Designing an antibody against the urokinase receptor

A glutamate sits beside a proline on a loop of our target, a UPAR/Ly6 domain of the urokinase plasminogen activator surface receptor from Macaca fascicularis. The heavy chain of our starting antibody Fv meets this pair, while the light chain lies against largely hydrophobic strands nearby.

Target: LECISCGSSDMSCERGRHQSLQCRSPEEQCLDVVTHWIQEGEEGRPKDDRHLRGCGYLPSCPGSSGFHNNDTFHFLKCCNTTKCNEGPILELENLPQNG

Starting design: VH: QVQLVQSGAEVKKPGASVKVSCKASGYTSTNNVIHWVRQAPGQGLEWMGWIVLDNGDTNYAQKVQGRVTMTADTSTSTAYMDLRSLRSDDTAVYYCARLRGPPFEYVWGQGTTVTVSS VL: DIVMTQTPLSLSVTPGQPASISCKSSQSLLDNFGMTPLYWYLQKPGQPPQLLIYELSNRASGVPDRFSGSGSGTDFTLKISRVEAEDVGIYYCMQLYQLPLTFGQGTKVEIK

This is the structural model for those sequences.
């Protein structure tokens, strides 16, 4: 399976700088992830949501899932066709229904 | 419902081969990976490798590389694990399993006991 | 290879009392997407392993809510809030973070 890959460290997803990768495992799928920082108060919070695309695994695919990890919230969309995780950057408020 | 049904118990001598079958039914995923895991008597679980039922792609654990061949028959949805040059420490229960996919497809076969004794 | 270390290896519990099993991995299982592919299995005598918990903390279908999984990074815990007779068996943690897939040594749980 070939997926769009971009990371959040240099905002490559947001800036349209991405590449395609061949997944390492047949169980991997294409992921599209938005991460939101959950902070009490303003200190240390990121200014923007962060986006990540790549090969990974989500138990229900095609589908979506949200979860909390420490002080972050992650929303993931999963699909299993070539480069299916391309397209507009996910916005947490307006996430599409996953088909 | 997803089921994995394995072939029956085998008794073999050192140096022989064994071929264990695993018939899959009831799955809906297009990317059907079957893992093989074994368990020696009174011991823990050891991963042996995986096969993709749909195209026959495989990955073998290093410890059994060169002695194992995994194959699939897509017309019968059956995976096979062939272990050659058997040794006494290959005595184990051999399981096939689905370890990823939709959660309702996380199933193990009933196990196949392989005994290697002189 | 990722080494999975379980403690204790054996646990004798009075019915109705809580039990806790620890699993430690030799490296972090937190992936780039924030997922943690850590699994807990129960193997009852004479049976194949049965899935209890997938992806760190999610109960499999039909698993009673007295079972819970938690942890972070390299330290993981399976808790049974009230042990029942049917919970007897050997509990395994497994990582699906990278190949080869590896299991803990197992924790045998018995009723006292």
């Amino acid at each position: 399976l070939e997926c769009i890959s971009c990371g959040s460290s240099d905002m490559s997803c947001e800036r349209g700088r991405h590449q395609s990768l061949q997944c390492r495992s047949p169980e991997e799928q294409c992921l599209d992830v938005v991460t939101h920082w959950i902070q009490e108060g303003e200190e240390g919070r990121p200014k923007d949501d962060r986006h990540l695309r790549g090969c990974g695994y989500l138990p229900s695919c095609p589908g979506s899932s949200g979860f909390h990890n420490n002080d972050t919230f992650h929303f993931l969309k999963c699909c299993n066709t070539t480069k299916c995780n391309e397209g507009p950057i996910l916005e947490l408020e307006n996430l599409p229904q996953n088909g | 419902q997803v089921q994995l049904v394995q072939s029956g118990a085998e008794v073999k001598k050192p140096g022989a081969s064994v071929k264990v079958s695993c018939k899959a039914s009831g799955y809906t995923s297009t990317n059907n990976v079957i893992h093989w895991v074994r368990q020696a008597p009174g011991q823990g679980l050891e991963w042996m490798g995986w096969i993709v039922l749909d195209n026959g792609d495989t990955n073998y654990a290093q410890k059994v590389q060169g002695r194992v061949t995994m194959t699939a028959d897509t017309s019968t949805s059956t995976a096979y694990m062939d272990l050659r040059s058997l040794r006494s420490d290959d005595t184990a229960v051999y399981y096939c399993a689905r370890l990823r996919g939709p959660p309702f497809e996380y199933v193990w076969g009933q196990g196949t006991t392989v005994t290697v004794s002189s | 290879d990722i080494v999975m270390t379980q403690t204790p290896l054996s646990l004798s519990v009075t019915p109705g009392q809580p039990a806790s099993i620890s699993c430690k991995s030799s490296q972090s299982l937190l992936d780039n997407f924030g997922m943690t592919p850590l699994y807990w299995y129960l193997q009852k005598p004479g049976q194949p392993p049965q899935l209890l918990i997938y992806e760190l903390s999610n109960r499999a279908s039909g698993v009673p809510d007295r079972f819970s999984g938690s942890g972070s990074g390299t330290d993981f815990t399976l808790k049974i809030s009230r042990v029942e007779a049917e919970d007897v068996g050997i509990y395994y943690c497994m990582q699906l973070y990278q190949l080869p897939l590896t299991f803990g040594q197992g924790t045998k749980v018995e009723i006292k």

The structures and binding effects that follow may be plausible, but all are computed and none is measured. Numbering runs sequentially along each chain, not by an antibody scheme. Each mutant is made from the baseline, the best design so far.

1. With heavy-chain F104N + light-chain D31N + N32E + L101Y, is binding tightened or loosened? Prediction: greatly tightened, by the look of it, and this becomes the baseline. Light-chain N32 only grazes target L52, whereas E32 rests against it and makes a backbone hydrogen bond to target R50. Light-chain G34 gains a backbone bond to target N69, though light-chain E55 leaves target P59. The new Y101 brushes target E27, and the other two positions make no lasting contact before or after. The first light-chain loop may be better seated, but we cannot credit any single substitution.

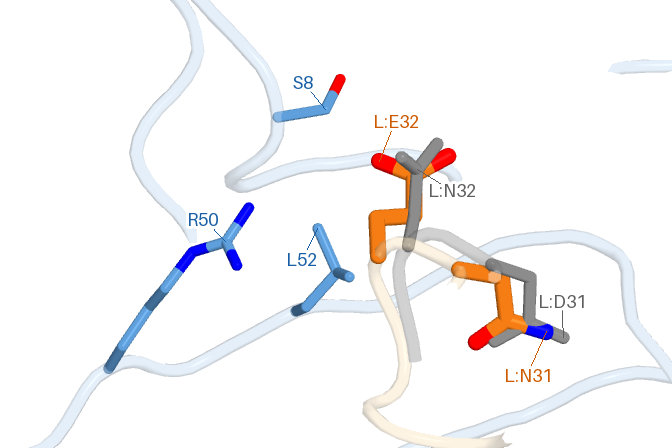
Light-chain N32E + D31N near target S8, R50 and L52, with old side chains gray, new ones orange and target residues blue. In every panel, a dashed line is a polar contact in that particular model; the text goes by what most predictions agree on, which may be fewer bonds.

2. Does light-chain Q98E raise binding? Prediction: it doesn't; it lowers it, so Q98 stays. Neither side chain holds a contact with the target. Elsewhere, light-chain F33 loses target G54 and heavy-chain N31 settles against target E27, so the cost is presumably indirect.

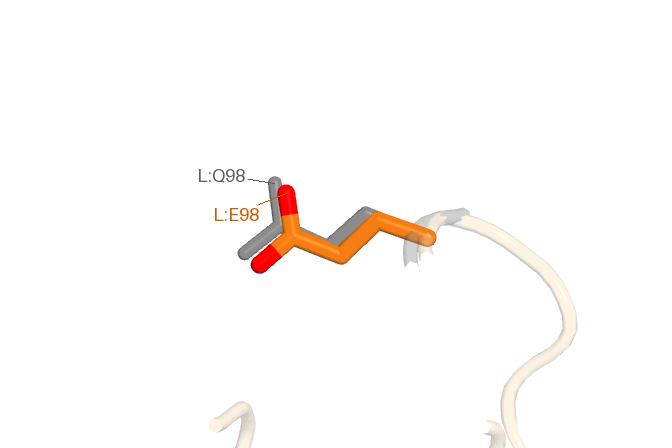
Light-chain Q98E, with no target residue close enough to draw.

3. Is the light-chain L99E mutant worse at binding than the baseline? Prediction: no, it's slightly better, and we carry it forward. Neither leucine nor glutamate steadily touches the target. Light-chain E55 regains target P59, which may help, but the contacts offer no direct explanation.

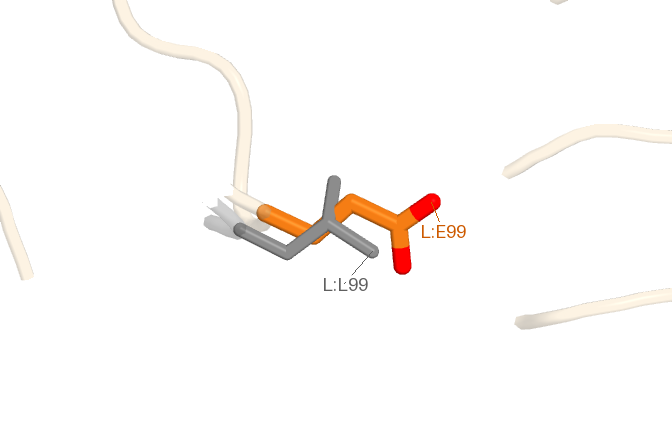
Light-chain L99E, with no target residue within drawing range.

4. What do you think: does light-chain E32N leave the target bound more firmly than the baseline does? Prediction: no, about as firmly, and E32 stays. The asparagine trades packing against target L52 for a backbone hydrogen bond to target R50. Since restoring the original residue changes so little, the first mutant's gain probably does not depend on this glutamate alone.

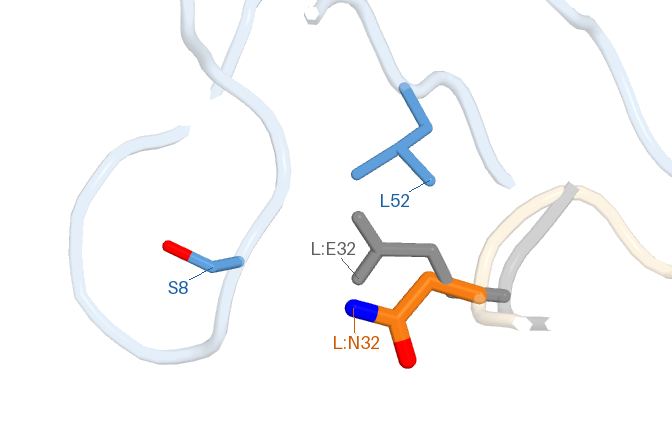
Light-chain E32N beside target S8 and L52.

5. Is this binder improved by heavy-chain G101Y? Prediction: it appears not; binding worsens, and we keep glycine. Its backbone hydrogen bond to target Y57 gives way to a ring lying against target E27, Y57, L58 and P59. Glycine permits backbone shapes that other residues resist, and that freedom may be worth more here than added contact.

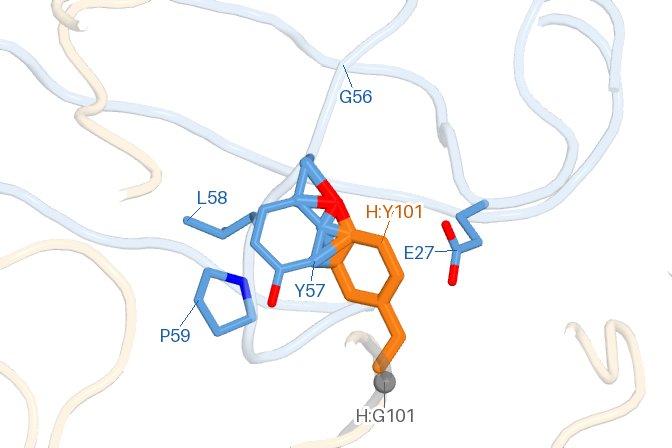
Heavy-chain G101Y among target E27, Y57, L58 and P59.

6. Could you say whether, after light-chain L30D + M35Q + L38V + Y101L, the binder attaches better than before? Prediction: no, far less well, and the baseline stands. Light-chain M35 nestles against target L58, F67 and L76; glutamine keeps the last two and bonds to the backbone of target Y57. The substitutions at 30 and 101 remove faint contacts, with target N69 and with target S25 and E27 respectively, while position 38 makes no steady contact either way. A polar amide may suit the greasy patch poorly, but these substitutions cannot be judged separately.

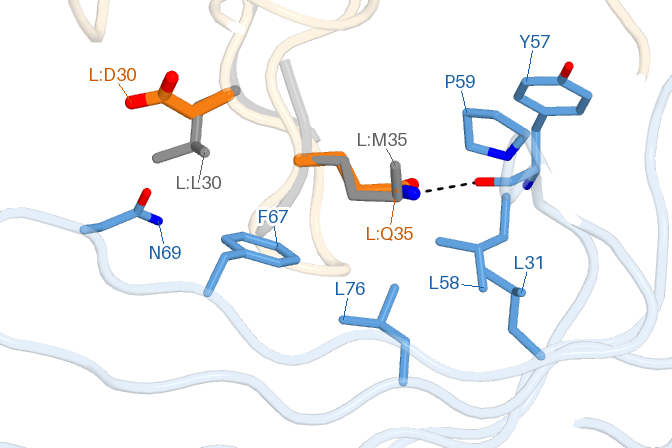
Light-chain M35Q + L30D near target Y57, L58, F67, N69 and L76.

7. With heavy-chain V52D, does the grip on the target tighten or loosen? Prediction: it tightens slightly, giving us a new baseline. Valine and aspartate both lie against target P26, and light-chain E55 loses touch with target P59. A small charged residue seems acceptable here, though the contacts do not explain the gain.

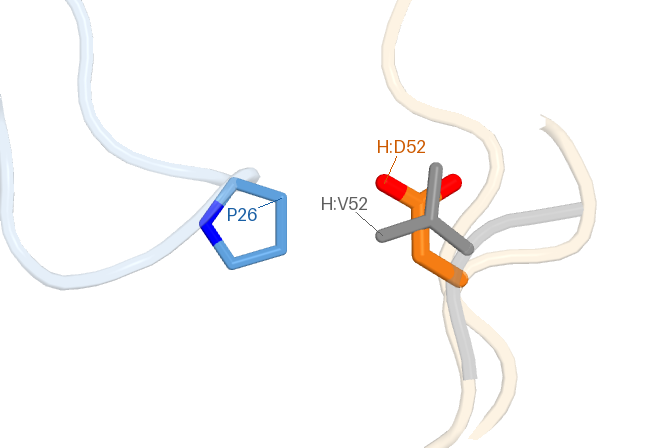
Heavy-chain V52D beside target P26.

8. Would you say heavy-chain H35F raises binding? Prediction: it doesn't; it lowers it sharply, so H35 stays. The histidine forms a hydrogen bond with target E27, whereas the mutant cannot be placed on the target with confidence. A phenylalanine ring has no hydrogen-bond donor to offer a carboxylate, which is a plausible cause.

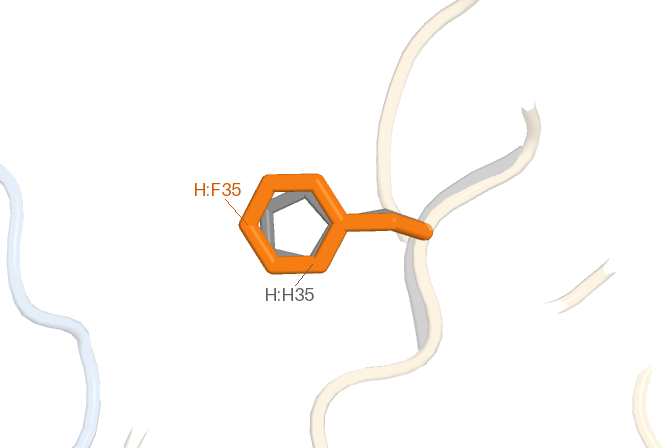
Heavy-chain H35F, with the old binder overlaid on the new pose and no target residue near enough to draw.

9. Is the heavy-chain R100H mutant a weaker binder than the baseline? Prediction: yes, much weaker, and we keep arginine. Both residues lie against target E27 and Y57, and histidine even adds a hydrogen bond to E27. But histidine is shorter and mostly neutral, so it may complement that acid less well. Despite some new contacts elsewhere, light-chain F33 also loses target G54 and C55, and light-chain M35 loses target L76.

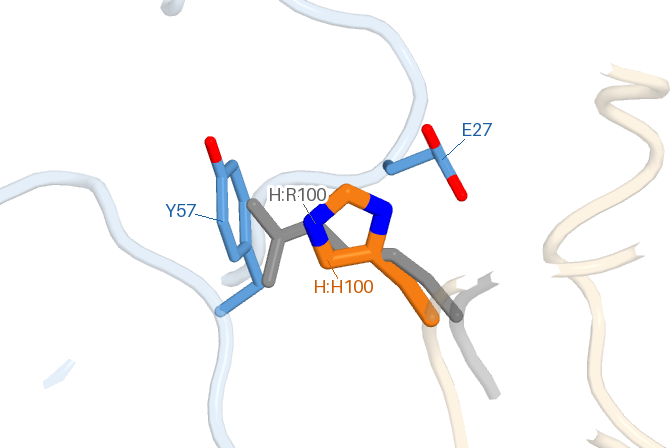
Heavy-chain R100H beside target E27 and Y57.

10. Does heavy-chain P103W improve this binder? Prediction: it appears not; binding worsens greatly, and the proline stays. It rests against target P59, while the tryptophan mutant has no reliable pose from which to read contacts. Added bulk, or the loss of proline's hold on the loop's shape, could be responsible.

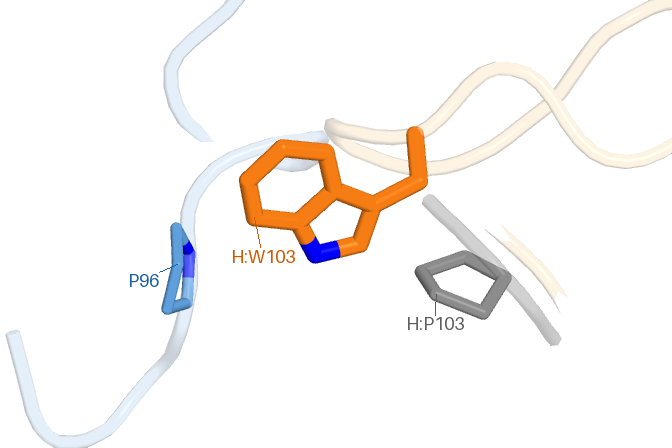
Heavy-chain P103W near target P96, with the old binder overlaid on the new pose.

11. Can you tell me whether the binder attaches better after light-chain M35E? Prediction: no, it attaches far less well, so M35 remains. Of methionine's target partners L58, F67 and L76, glutamate retains only L58, and the bond from light-chain G34 to target N69 disappears. Burying a charge against hydrocarbon is costly. Together with the earlier mutant containing M35Q, this suggests that the patch prefers a nonpolar partner.

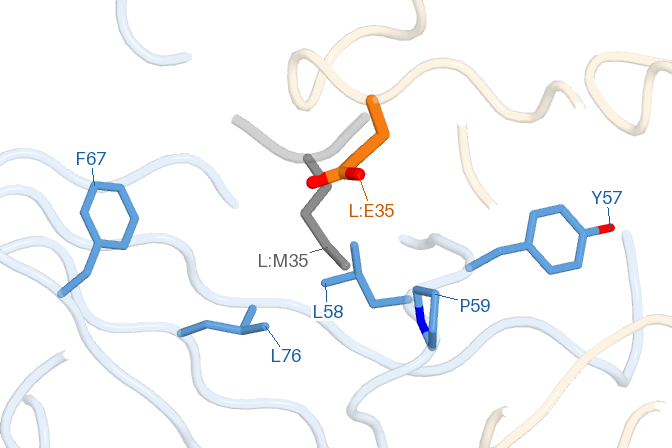
Light-chain M35E among target Y57, L58, P59, F67 and L76.

12. I'm curious: does light-chain G34L leave the target more firmly held? Prediction: no, much less firmly, and we retain glycine. The backbone hydrogen bond to target N69 is lost, leucine leans on target W37 and R50, and the pose shifts, with light-chain M35 leaving target L76. The original arrangement probably has little room for a bulky side chain here.

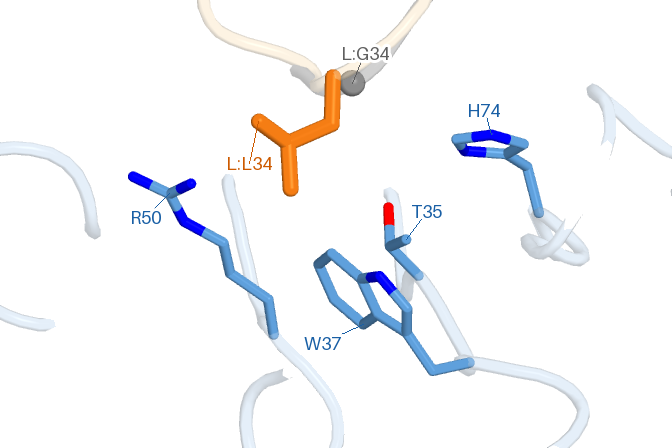
Light-chain G34L near target T35, W37, R50 and H74, with the old binder overlaid on the new pose.

13. With heavy-chain N31K, is binding tightened or loosened? Prediction: seemingly neither, so the baseline is unchanged. Asparagine touches and hydrogen-bonds to target E27; lysine instead bonds to the backbone of target P26 and E28 and lies along target Q29. Heavy-chain P103 also loses target P59. The gains and losses appear to balance.

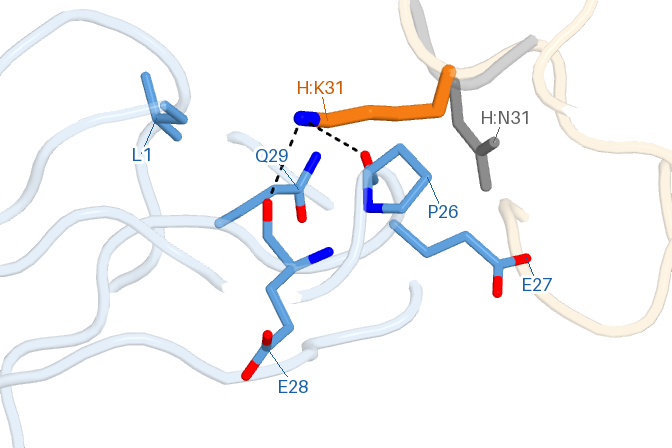
Heavy-chain N31K near target P26, E27, E28 and Q29.

14. Does light-chain F33Q raise binding? Prediction: it doesn't; it lowers it, and F33 stays. The ring spreads across target L31, V33, L52, G54 and C55, while glutamine reaches only the first three. Heavy-chain P103 again loses target P59. A broad nonpolar face seems to cover these strands better than a slim polar one.

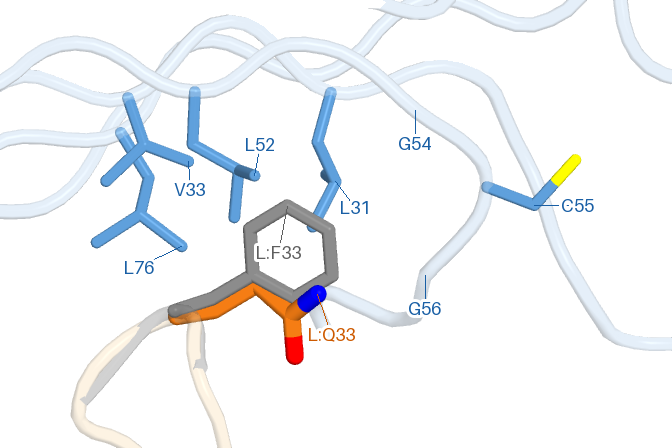
Light-chain F33Q against target L31, V33, L52, G54 and C55.

15. Is the heavy-chain R100H + light-chain E32I + F33I + G34Q mutant worse at binding than the baseline? Prediction: yes, far worse, and we set it aside. In the baseline, heavy-chain R100 meets target E27 and Y57, while the light-chain trio covers the strands around target L52 and bonds to target N69. The mutant yields no trustworthy pose. R100H is unfavorable by itself, as are other substitutions at light-chain 33 and 34, but we cannot apportion the loss.

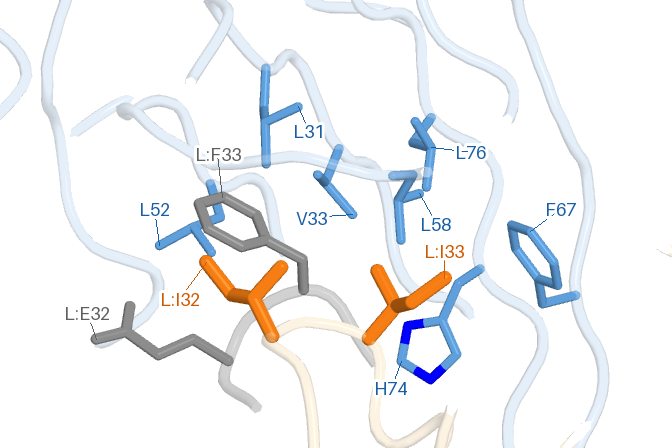
Light-chain F33I + E32I near target L31, V33, L52, L58, F67, H74 and L76.

The best design overall is mutant 7, carrying heavy-chain V52D + F104N and light-chain D31N + N32E + L99E + L101Y. It is predicted to bind far better than the start, with moderate confidence in its modelled interface.

Final design: VH: QVQLVQSGAEVKKPGASVKVSCKASGYTSTNNVIHWVRQAPGQGLEWMGWIDLDNGDTNYAQKVQGRVTMTADTSTSTAYMDLRSLRSDDTAVYYCARLRGPPNEYVWGQGTTVTVSS VL: DIVMTQTPLSLSVTPGQPASISCKSSQSLLNEFGMTPLYWYLQKPGQPPQLLIYELSNRASGVPDRFSGSGSGTDFTLKISRVEAEDVGIYYCMQLYQEPYTFGQGTKVEIK

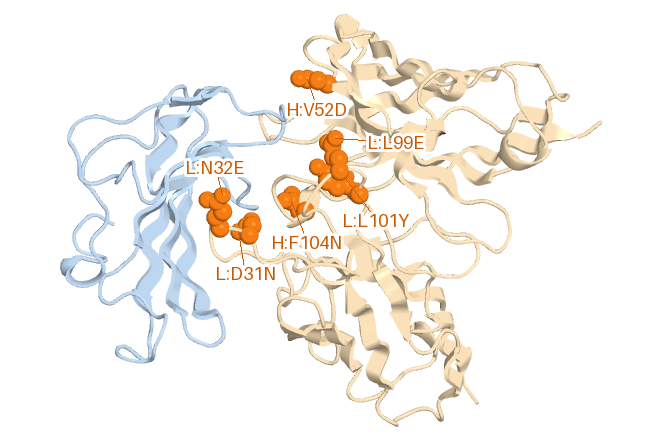
The final complex, with the target pale blue, the binder pale orange and side chains that differ from the start as orange spheres.

So what does this target want? Around target E27, the predictions favor a hydrogen-bonding histidine at heavy-chain 35 and a long, positive arginine at heavy-chain 100. Along target Y57 to P59, they favor compact glycine and proline at heavy-chain 101 and 103. Over the hydrophobic surface, they favor an aromatic ring at light-chain 33 and a flexible nonpolar side chain at light-chain 35, with the glycine between them bonding to target N69.

Heavy-chain 31 and 52 and light-chain 32 accept some variation, and the predicted gains come from substitutions around or away from the central contacts. The predictions argue against replacing those glycines or that proline with bulk, removing the partners of target E27, or putting polar side chains on the hydrophobic surface.